# Edits to a minibinder against a Bacillota PadR domain-containing protein

The target is the transcription regulator PadR N-terminal domain-containing protein from Bacillota.

Target sequence: MLPSQMMKGILDNCILIVIAQEDTYGYDISQKLKSYGFSDISEGTIYPLLLRLEKNGCINSEFRKSASGPNRKYYTITKAGHLEIQDFMKHWKELQQGVAAVMGGYAYES

Starting minibinder: SREELKKVLGEFLYRVMKALEKGDEDNYDLSRSIGFSALDALEAESPKEIRKALKEVRKLAKELKKRGEKEAGEIIMEQVDIVEKYLDEN

Predicted structure:
């Protein structure tokens, strides 16, 4: 079983996956995570995670010019970020399979 | 008090990052360095380490002002002052 460090890394990888699907900015990330069921997520929660991901080389940030709006700090995923997602998905699948096997021993699975 | 300090540092990081959300692309590297130093303050294990990180944030914020981002630099230095005052009083 994964240690408690996996719980800290779950949100990091969710953020990575959001960014991998579309380059975006902090507010958008928080809103997308809320829509997936992370109801207590705010920009204040996201910023430390984004900074750690950037410091670790999993994402980059850049200012992007807008034709009609202000420049915003956008995040883009790196090759290292993609590799991190792949590793996470493999371990998550293993966890899901193990938990499902345990729950399958409980008599009322319908 | 330690829990309160983490809340103060969390608000500090949030305010710093909001101030850095807009910026001149020529100052991107400096903006990134400020964010990393602010994170160091949040992750620090002692008031001494927090003060060290805050000193770096202030230094970089002064440079940001020199490069023409006066409002962002001033906001960030004000946030440093708030945390330092908290540490001095607690």
């Amino acid at each position: 079983m994964l240690p408690s460090q996996m719980m800290k890394g779950i949100l990091d990888n969710c953020i990575l996956i959001v960014i991998a699907q579309e380059d975006t900015y902090g507010y958008d990330i928080s809103q997308k995570l809320k829509s997936y069921g992370f109801s207590d997520i705010s920009e204040g929660t996201i910023y430390p995670l984004l900074l750690r991901l950037e410091k670790n080389g999993c994402i980059n940030s850049e200012f992007r010019k807008s034709a009609s709006g202000p420049n915003r700090k956008y995040y883009t995923i790196t090759k290292a970020g993609h590799l991190e997602i792949q590793d996470f998905m493999k371990h998550w699948k293993e966890l899901q399979q193990g938990v499902a096997a345990v729950m399958g021993g409980y008599a009322y699975e319908s | 008090s330690r829990e309160e300090l983490k809340k103060v540092l969390g608000e500090f990081l949030y305010r710093v990052m909001k101030a850095l959300e807009k910026g001149d692309e020529d100052n991107y590297d400096l903006s990134r360095s400020i964010g990393f130093s602010a994170l160091d303050a949040l992750e620090a294990e002692s008031p001494k380490e927090i003060r060290k990180a805050l000193k770096e944030v202030r230094k970089l914020a002064k440079e940001l002002k020199k490069r023409g981002e006066k409002e962002a630099g001033e906001i960030i230095m004000e946030q440093v002052d708030i945390v330092e005052k908290y540490l001095d009083e607690n």

All structures and binding outcomes described here are computed, and none has been measured.

## G23F

The binder's Gly23 lies in the loop between its first two helices and only grazes the target's Phe63 and Asn71. For G23F, the predicted binding verdict is strongly unfavorable, and the starting design remains the baseline. The new ring packs against Phe63, but the binder's Glu21 and Ser31 lose their hydrogen bonds to the target's Lys73. A side chain here probably distorts the loop.

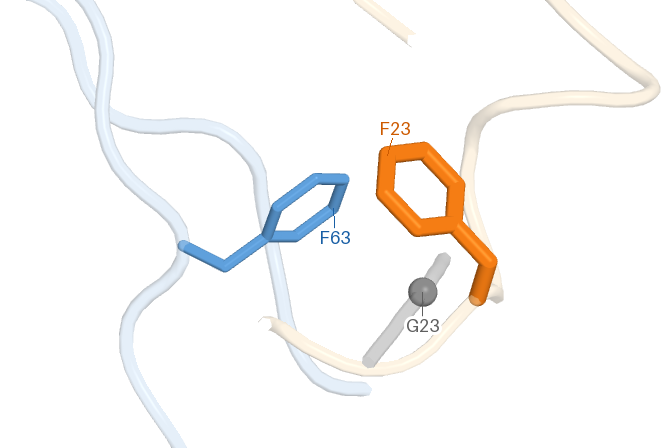
G23F beside the target's Phe63, with the old side chain in gray, the new one in orange and target residues in blue. These views use one predicted model apiece and draw its polar contacts as dashes; some don't hold up in repeat predictions, and the text doesn't count them.

## F36W

Phe36, on the binder's second helix, rests against the target's helical residues Leu51, Glu54 and Lys55. Following F36W, the binder is expected to hold the target far less tightly. The variant has no reliably modelled binding position, so its contacts cannot be read. The larger indole may simply not fit.

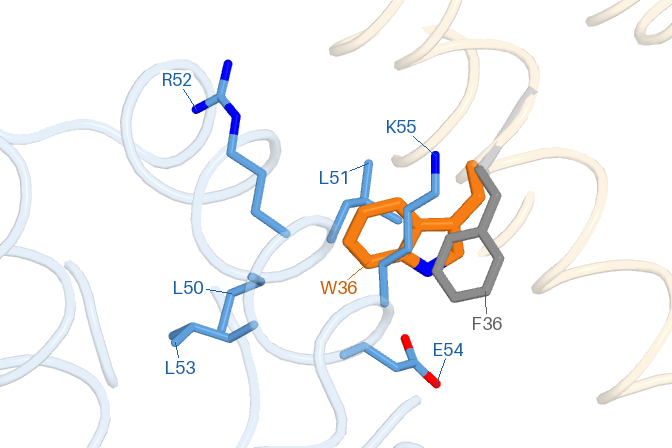
F36W laid onto the earlier design's pose, near the target's Leu51, Glu54 and Lys55.

## F36I

Isoleucine now replaces the same phenyl ring, which spans the target's Leu51, Glu54 and Lys55. The F36I variant is predicted to be a weaker binder than the baseline. Ile36 reaches only Lys55. Together with the tryptophan result, this suggests that the site needs a close match in size and shape as well as hydrophobicity.

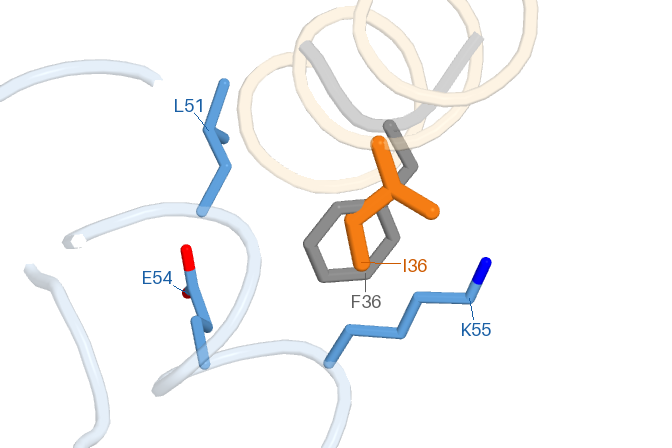
F36I with the target's Leu51, Glu54 and Lys55.

## E25P

Glu25, in the binder's loop, forms a salt bridge with the target's Lys65. Looking at E25P, the computed verdict is neutral, and the edit is not kept. Proline gives up the bridge and lies against the target's Phe63 and Asn71. Either the new packing offsets the loss, or the bridge contributes little.

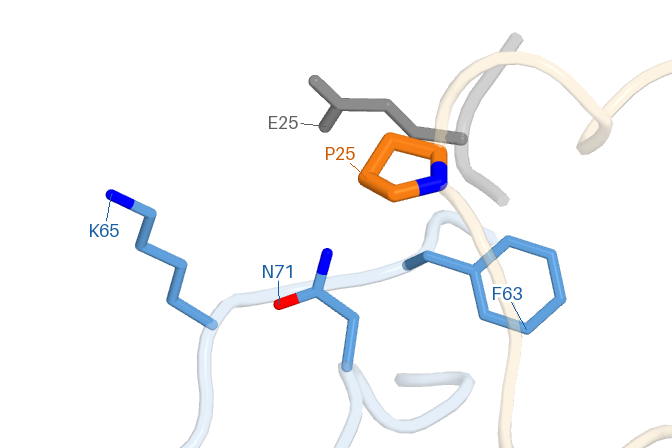
E25P with the target's Phe63, Lys65 and Asn71.

## K22Y

The binder's loop residue Lys22 makes only glancing contact with the target's Phe63 and Asn71. With K22Y, the binder is predicted to bind more tightly, and this variant becomes the baseline.

Tyr22 packs against the target's Pro70 and Arg72, where a loop enters a strand, and hydrogen bonds to Arg72. The binder's Glu21 now also leans on Arg72, while its Gly23 gains a backbone hydrogen bond with Asn71. Aromatic rings pair well with proline and arginine, so tyrosine plausibly anchors the loop. Removing a positive charge near Arg72 may also help.

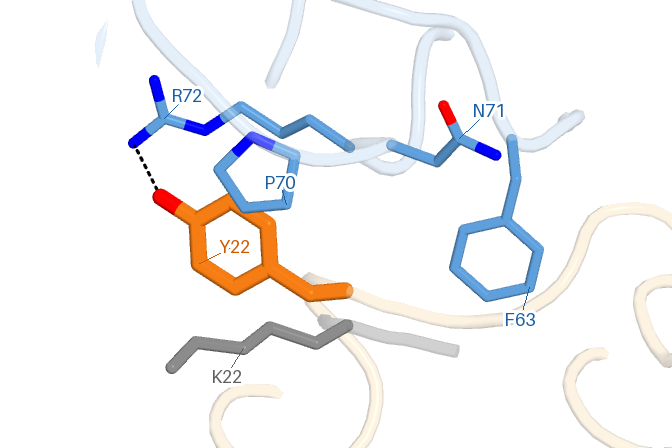
K22Y with the target's Phe63, Pro70, Asn71 and Arg72.

## E25P revisited

In the new baseline, the binder's Glu25 lacks its salt bridge and merely brushes the target's Phe63 and Asn71. The E25P variant is again predicted to bind much like the baseline. Proline settles against both residues, but neither this packing nor its rigid backbone appears to add much.

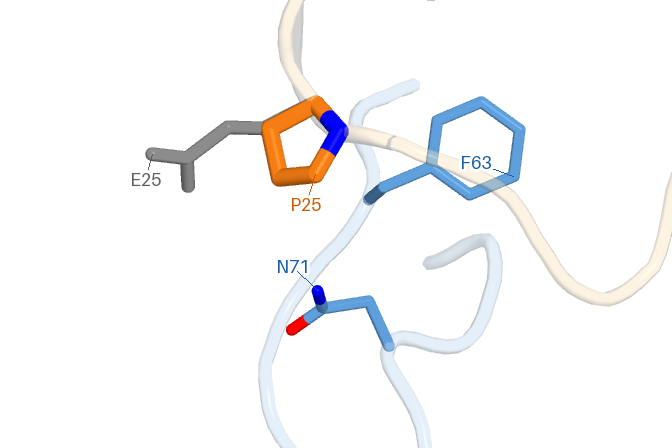
E25P in the K22Y background, with the target's Phe63 and Asn71.

## E25A

Alanine trims the binder's Glu25, loosely placed beside the target's Phe63 and Asn71, to a methyl group. For E25A, the modelled verdict is neutral. Ala25 touches the same residues just as lightly, which suggests that the carboxylate is dispensable in this baseline.

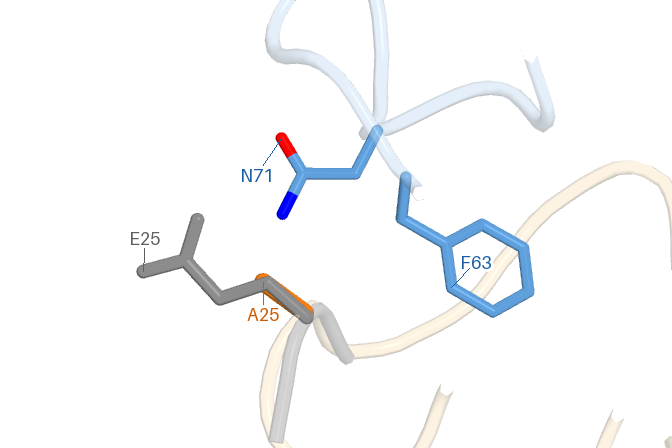
E25A with the target's Phe63 and Asn71.

## Y28F

Tyr28, on the binder's second helix, packs against Phe63 on a target strand. Following Y28F, the binder is expected to bind about as tightly as the baseline, so tyrosine stays. Phe28 lies along the target's Ser61, Glu62 and Phe63. The hydroxyl seems unnecessary, and the wider contact brings no clear benefit.

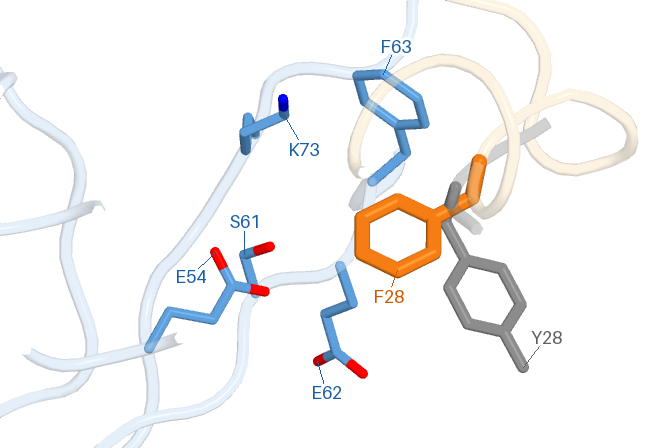
Y28F with the target's Ser61, Glu62 and Phe63.

## E25M

Methionine puts a long, nonpolar side chain in place of the binder's Glu25, which skims the target's Phe63 and Asn71. The E25M variant is essentially no different from the baseline in predicted binding. Met25 packs against both residues and Lys65. As with proline, extra contact goes unrewarded, perhaps because the position lies at the edge of the interface.

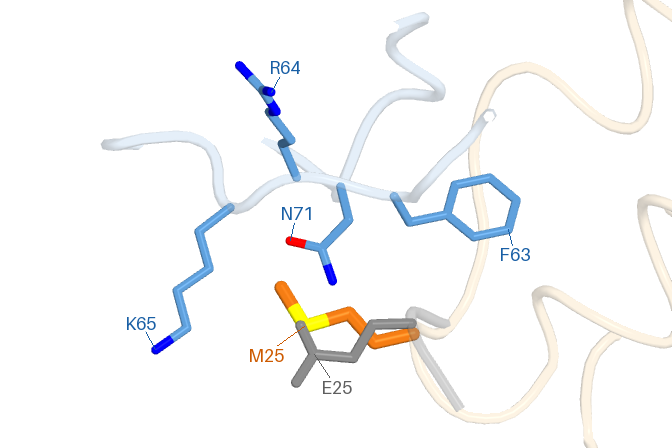
E25M with the target's Phe63, Lys65 and Asn71.

## E21D

Glu21, at the end of the binder's first helix, packs against and forms a salt bridge with the target's Arg72. It also shares a backbone hydrogen bond with Lys73 and sits near the like charge of the target's Glu43. Looking at E21D, the predicted verdict is neutral, and glutamate stays.

The shorter aspartate loses Arg72 but hydrogen bonds to the target's Tyr47, while the backbone bond and the nearby like charge persist. One polar interaction may be compensating for another.

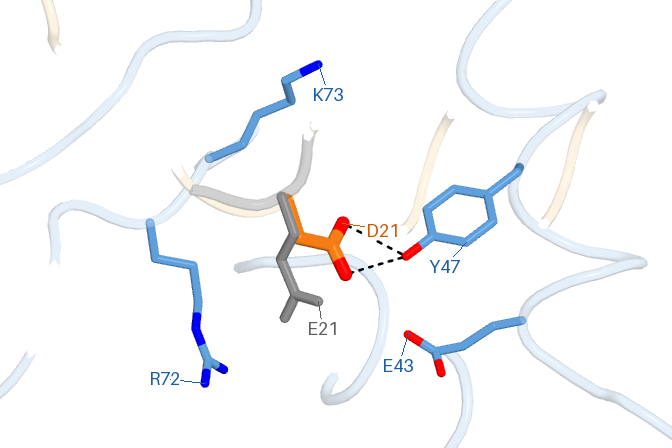
E21D with the target's Glu43, Tyr47, Arg72 and Lys73.

## G23H

In this baseline, the binder's Gly23 makes a backbone hydrogen bond with the target's Asn71. Following G23H, the binder is predicted to bind far less tightly. Histidine packs on the target's Phe63, but the Asn71 bond disappears, as does the packing of the binder's Glu21 on Arg72 and Ser31 on Phe63. A polar ring seems to unsettle the loop much as a nonpolar one does.

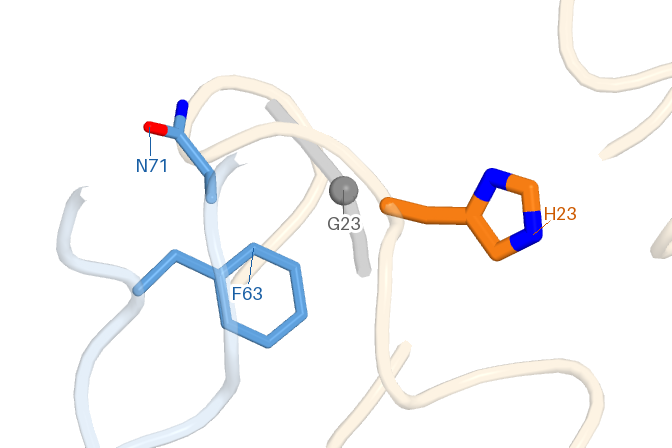
G23H with the target's Phe63 and Asn71.

## G23V

Valine places a compact, branched side chain at the binder's Gly23, the backbone partner of the target's Asn71. The G23V variant is computed to be a much weaker binder than the baseline. Val23 makes no persistent target contact. The binder's Glu21 and Tyr22 both stop packing on Arg72, and Glu21 loses its backbone bond to Lys73. The loop may need a backbone conformation that glycine adopts easily and valine resists.

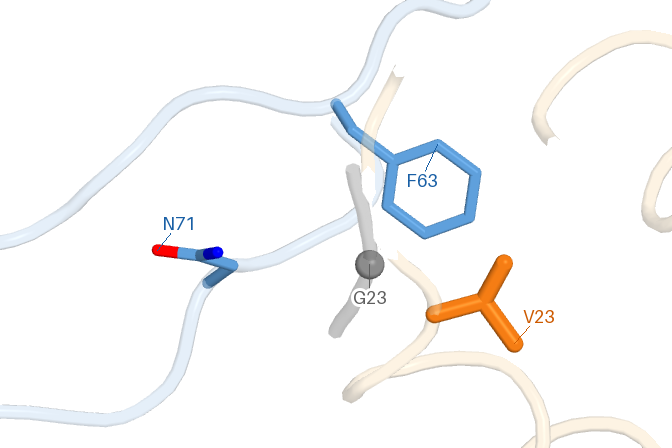
G23V with the target's Phe63 and Asn71.

## E43D

The binder's own Glu43, on its second helix, forms a salt bridge with the target's Arg52. For E43D, the predicted verdict is neutral, and the baseline stands. Aspartate keeps the bridge, probably because the long arginine side chain can accommodate a shorter partner.

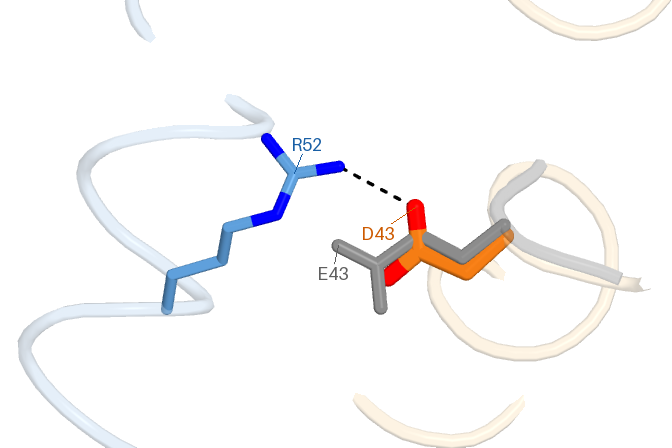
The binder's E43D edit with the target's Arg52.

## D24S

Asp24, in the binder's loop, has only marginal contact with the target's Phe63. Following D24S, the binder is expected to hold the target about as tightly as before. Serine is equally peripheral, so the negative charge here appears to matter little.

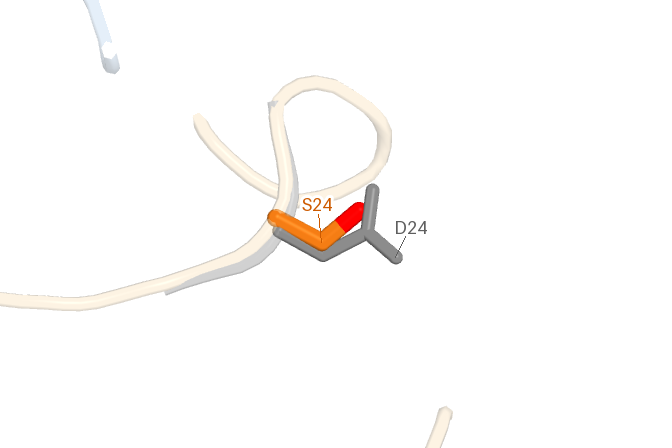
D24S, with no target residue close enough to be drawn.

## G23L

Leucine is substituted for the binder's Gly23, whose backbone bonds to the target's Asn71. The G23L variant is predicted to be a weaker binder than the baseline, though the drop is smaller than with the other replacements. Leu23 packs on the target's Phe63, while the Asn71 bond and the packing of the binder's Glu21 on Arg72 are lost. Leucine may be easier to accommodate, yet every side chain tried here costs neighboring contacts.

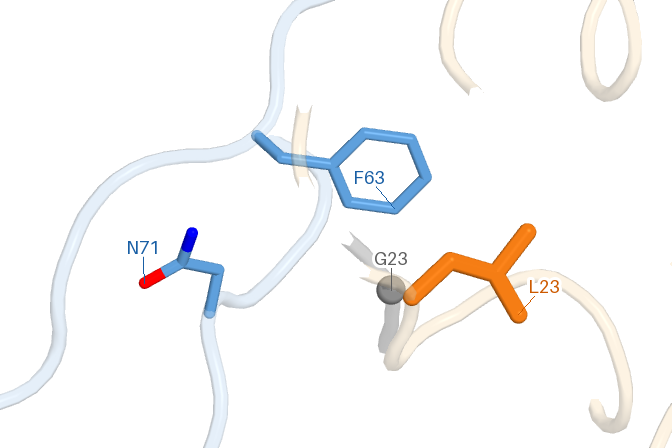
G23L with the target's Phe63 and Asn71.

## M17V

Met17, on the binder's first helix, packs against Tyr47 and Leu51 of a target helix. Looking at M17V, the computed verdict is unfavorable. Valine keeps Tyr47 but no longer reaches Leu51. The shorter side chain probably leaves a gap in this hydrophobic patch, and valine also suits a helix less well.

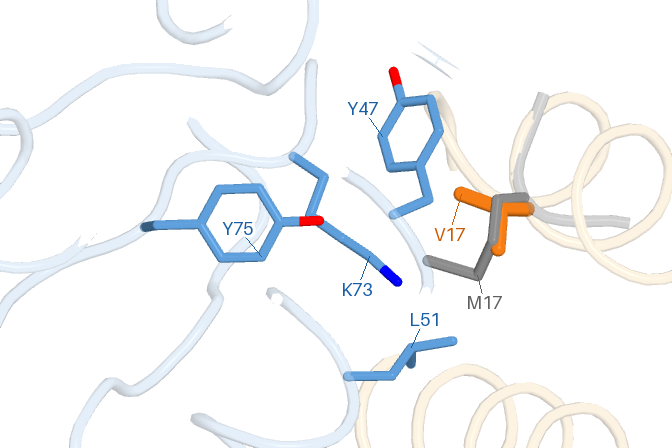
M17V with the target's Tyr47, Leu51, Lys73 and Tyr75.

## D24E

Glutamate lengthens the binder's Asp24, which just grazes the target's Phe63. Following D24E, predicted binding stays about level with the baseline. Glu24 brushes Phe63 and Asn71, and the binder's neighboring Glu25 now packs on Phe63. As with serine, the position seems too peripheral to have much influence.

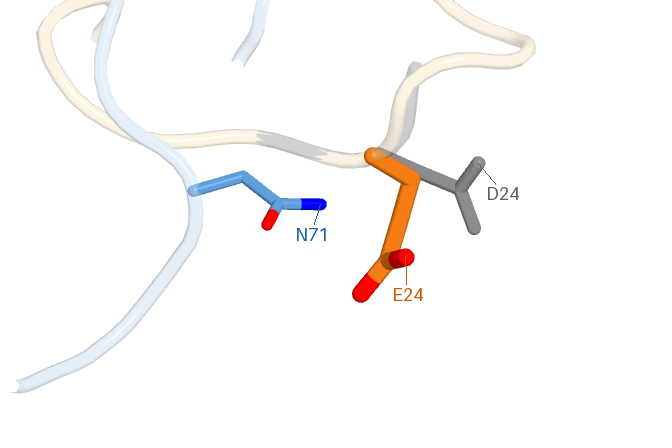
D24E with the target's Asn71.

## L20M

Leu20, on the binder's first helix, lightly touches the target's Phe63 and Lys73. The L20M variant is modelled as binding much like the baseline, which still carries only K22Y. Methionine makes the same faint contacts, consistent with a conservative exchange at a position that contributes little directly.

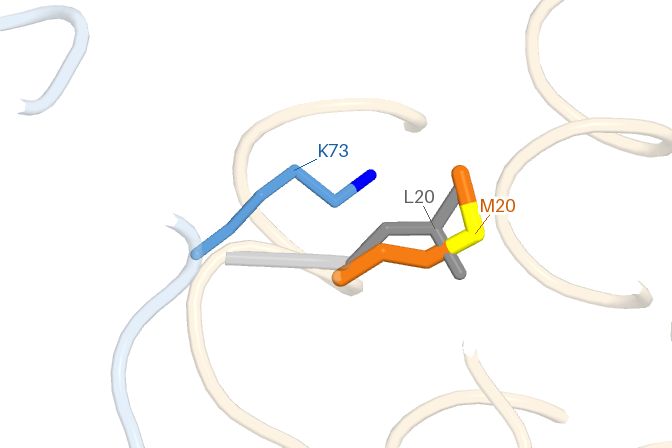
L20M with the target's Lys73.

## Y28I

Isoleucine replaces the binder's Tyr28, whose ring rests on the target's Phe63. For Y28I, the predicted verdict is favorable, and the edit is carried forward.

Ile28 packs along the target's Ser61, Glu62 and Phe63. Phenylalanine does the same without benefit, so these contacts alone do not explain the gain. With isoleucine, however, the binder's Arg32 gains hydrogen bonds to the side chain and backbone of Ser61, and its Glu25 bonds to the backbone of Phe63. The smaller side chain may let these polar neighbors approach the strand.

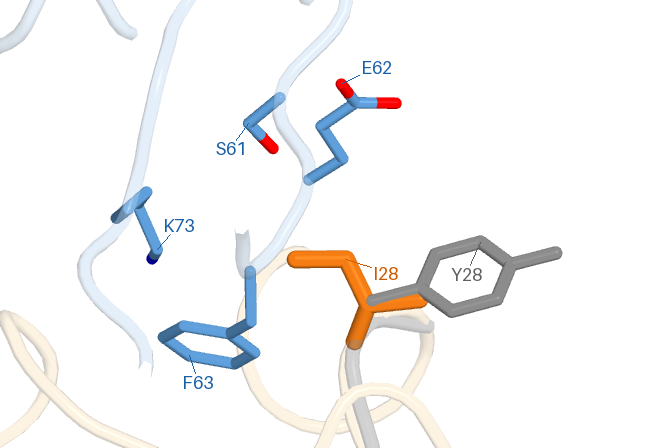
Y28I with the target's Ser61, Glu62, Phe63 and Lys73.

## The K22Y+Y28I design

The best design overall is K22Y+Y28I. It is predicted to bind far better than the starting design, and its interface is modelled with confidence.

Final sequence: SREELKKVLGEFLYRVMKALEYGDEDNIDLSRSIGFSALDALEAESPKEIRKALKEVRKLAKELKKRGEKEAGEIIMEQVDIVEKYLDEN

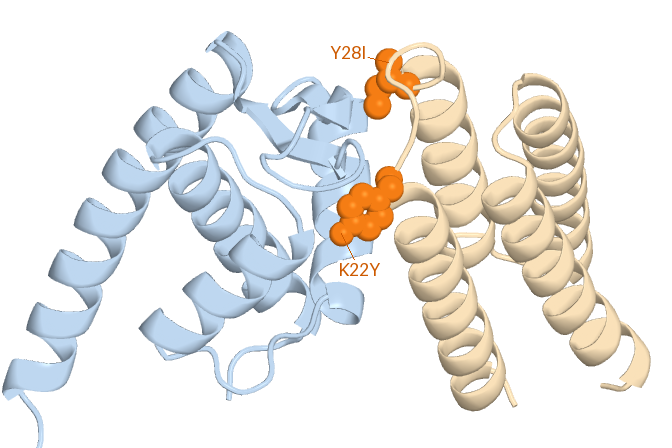
The final complex, with the target in pale blue, the binder in pale orange and the side chains that differ from the start as orange spheres.

## What the target wants from a binder

On the target's helix, the predictions favor well-fitted hydrophobic side chains around Tyr47, Pro48 and Leu51. Binder position 17 appears to need the reach of methionine, and position 36 the size and shape of phenylalanine. The binder's Leu13, Tyr14, Leu39 and Leu42 complete this surface, although they are untested. Salt bridges flank it, joining the binder's Lys18, Asp40 and Glu43 to the target's Glu43, Lys55 and Arg52, respectively. Of these binder positions only 43 is varied, and either acidic residue serves.

On the target's strands and loop, the predictions favor tyrosine at binder position 22, against Pro70 and Arg72, and glycine at 23, beside Asn71. Isoleucine is preferred over an aromatic ring at 28, where it accompanies hydrogen bonds from the binder's Arg32 and Glu25 to the strand. The binder's Glu21 and Ser31 hold the target's Lys73, and position 21 also accepts aspartate. Positions 20, 24 and 25 tolerate every replacement tried, without gain.

The edits to avoid, by these predictions, are adding a side chain at 23, shortening 17 to valine, and placing tryptophan or isoleucine at 36. Extra packing on the target's Phe63 is not enough to improve computed binding, and it is a poor trade when it costs the loop its backbone hydrogen bonds.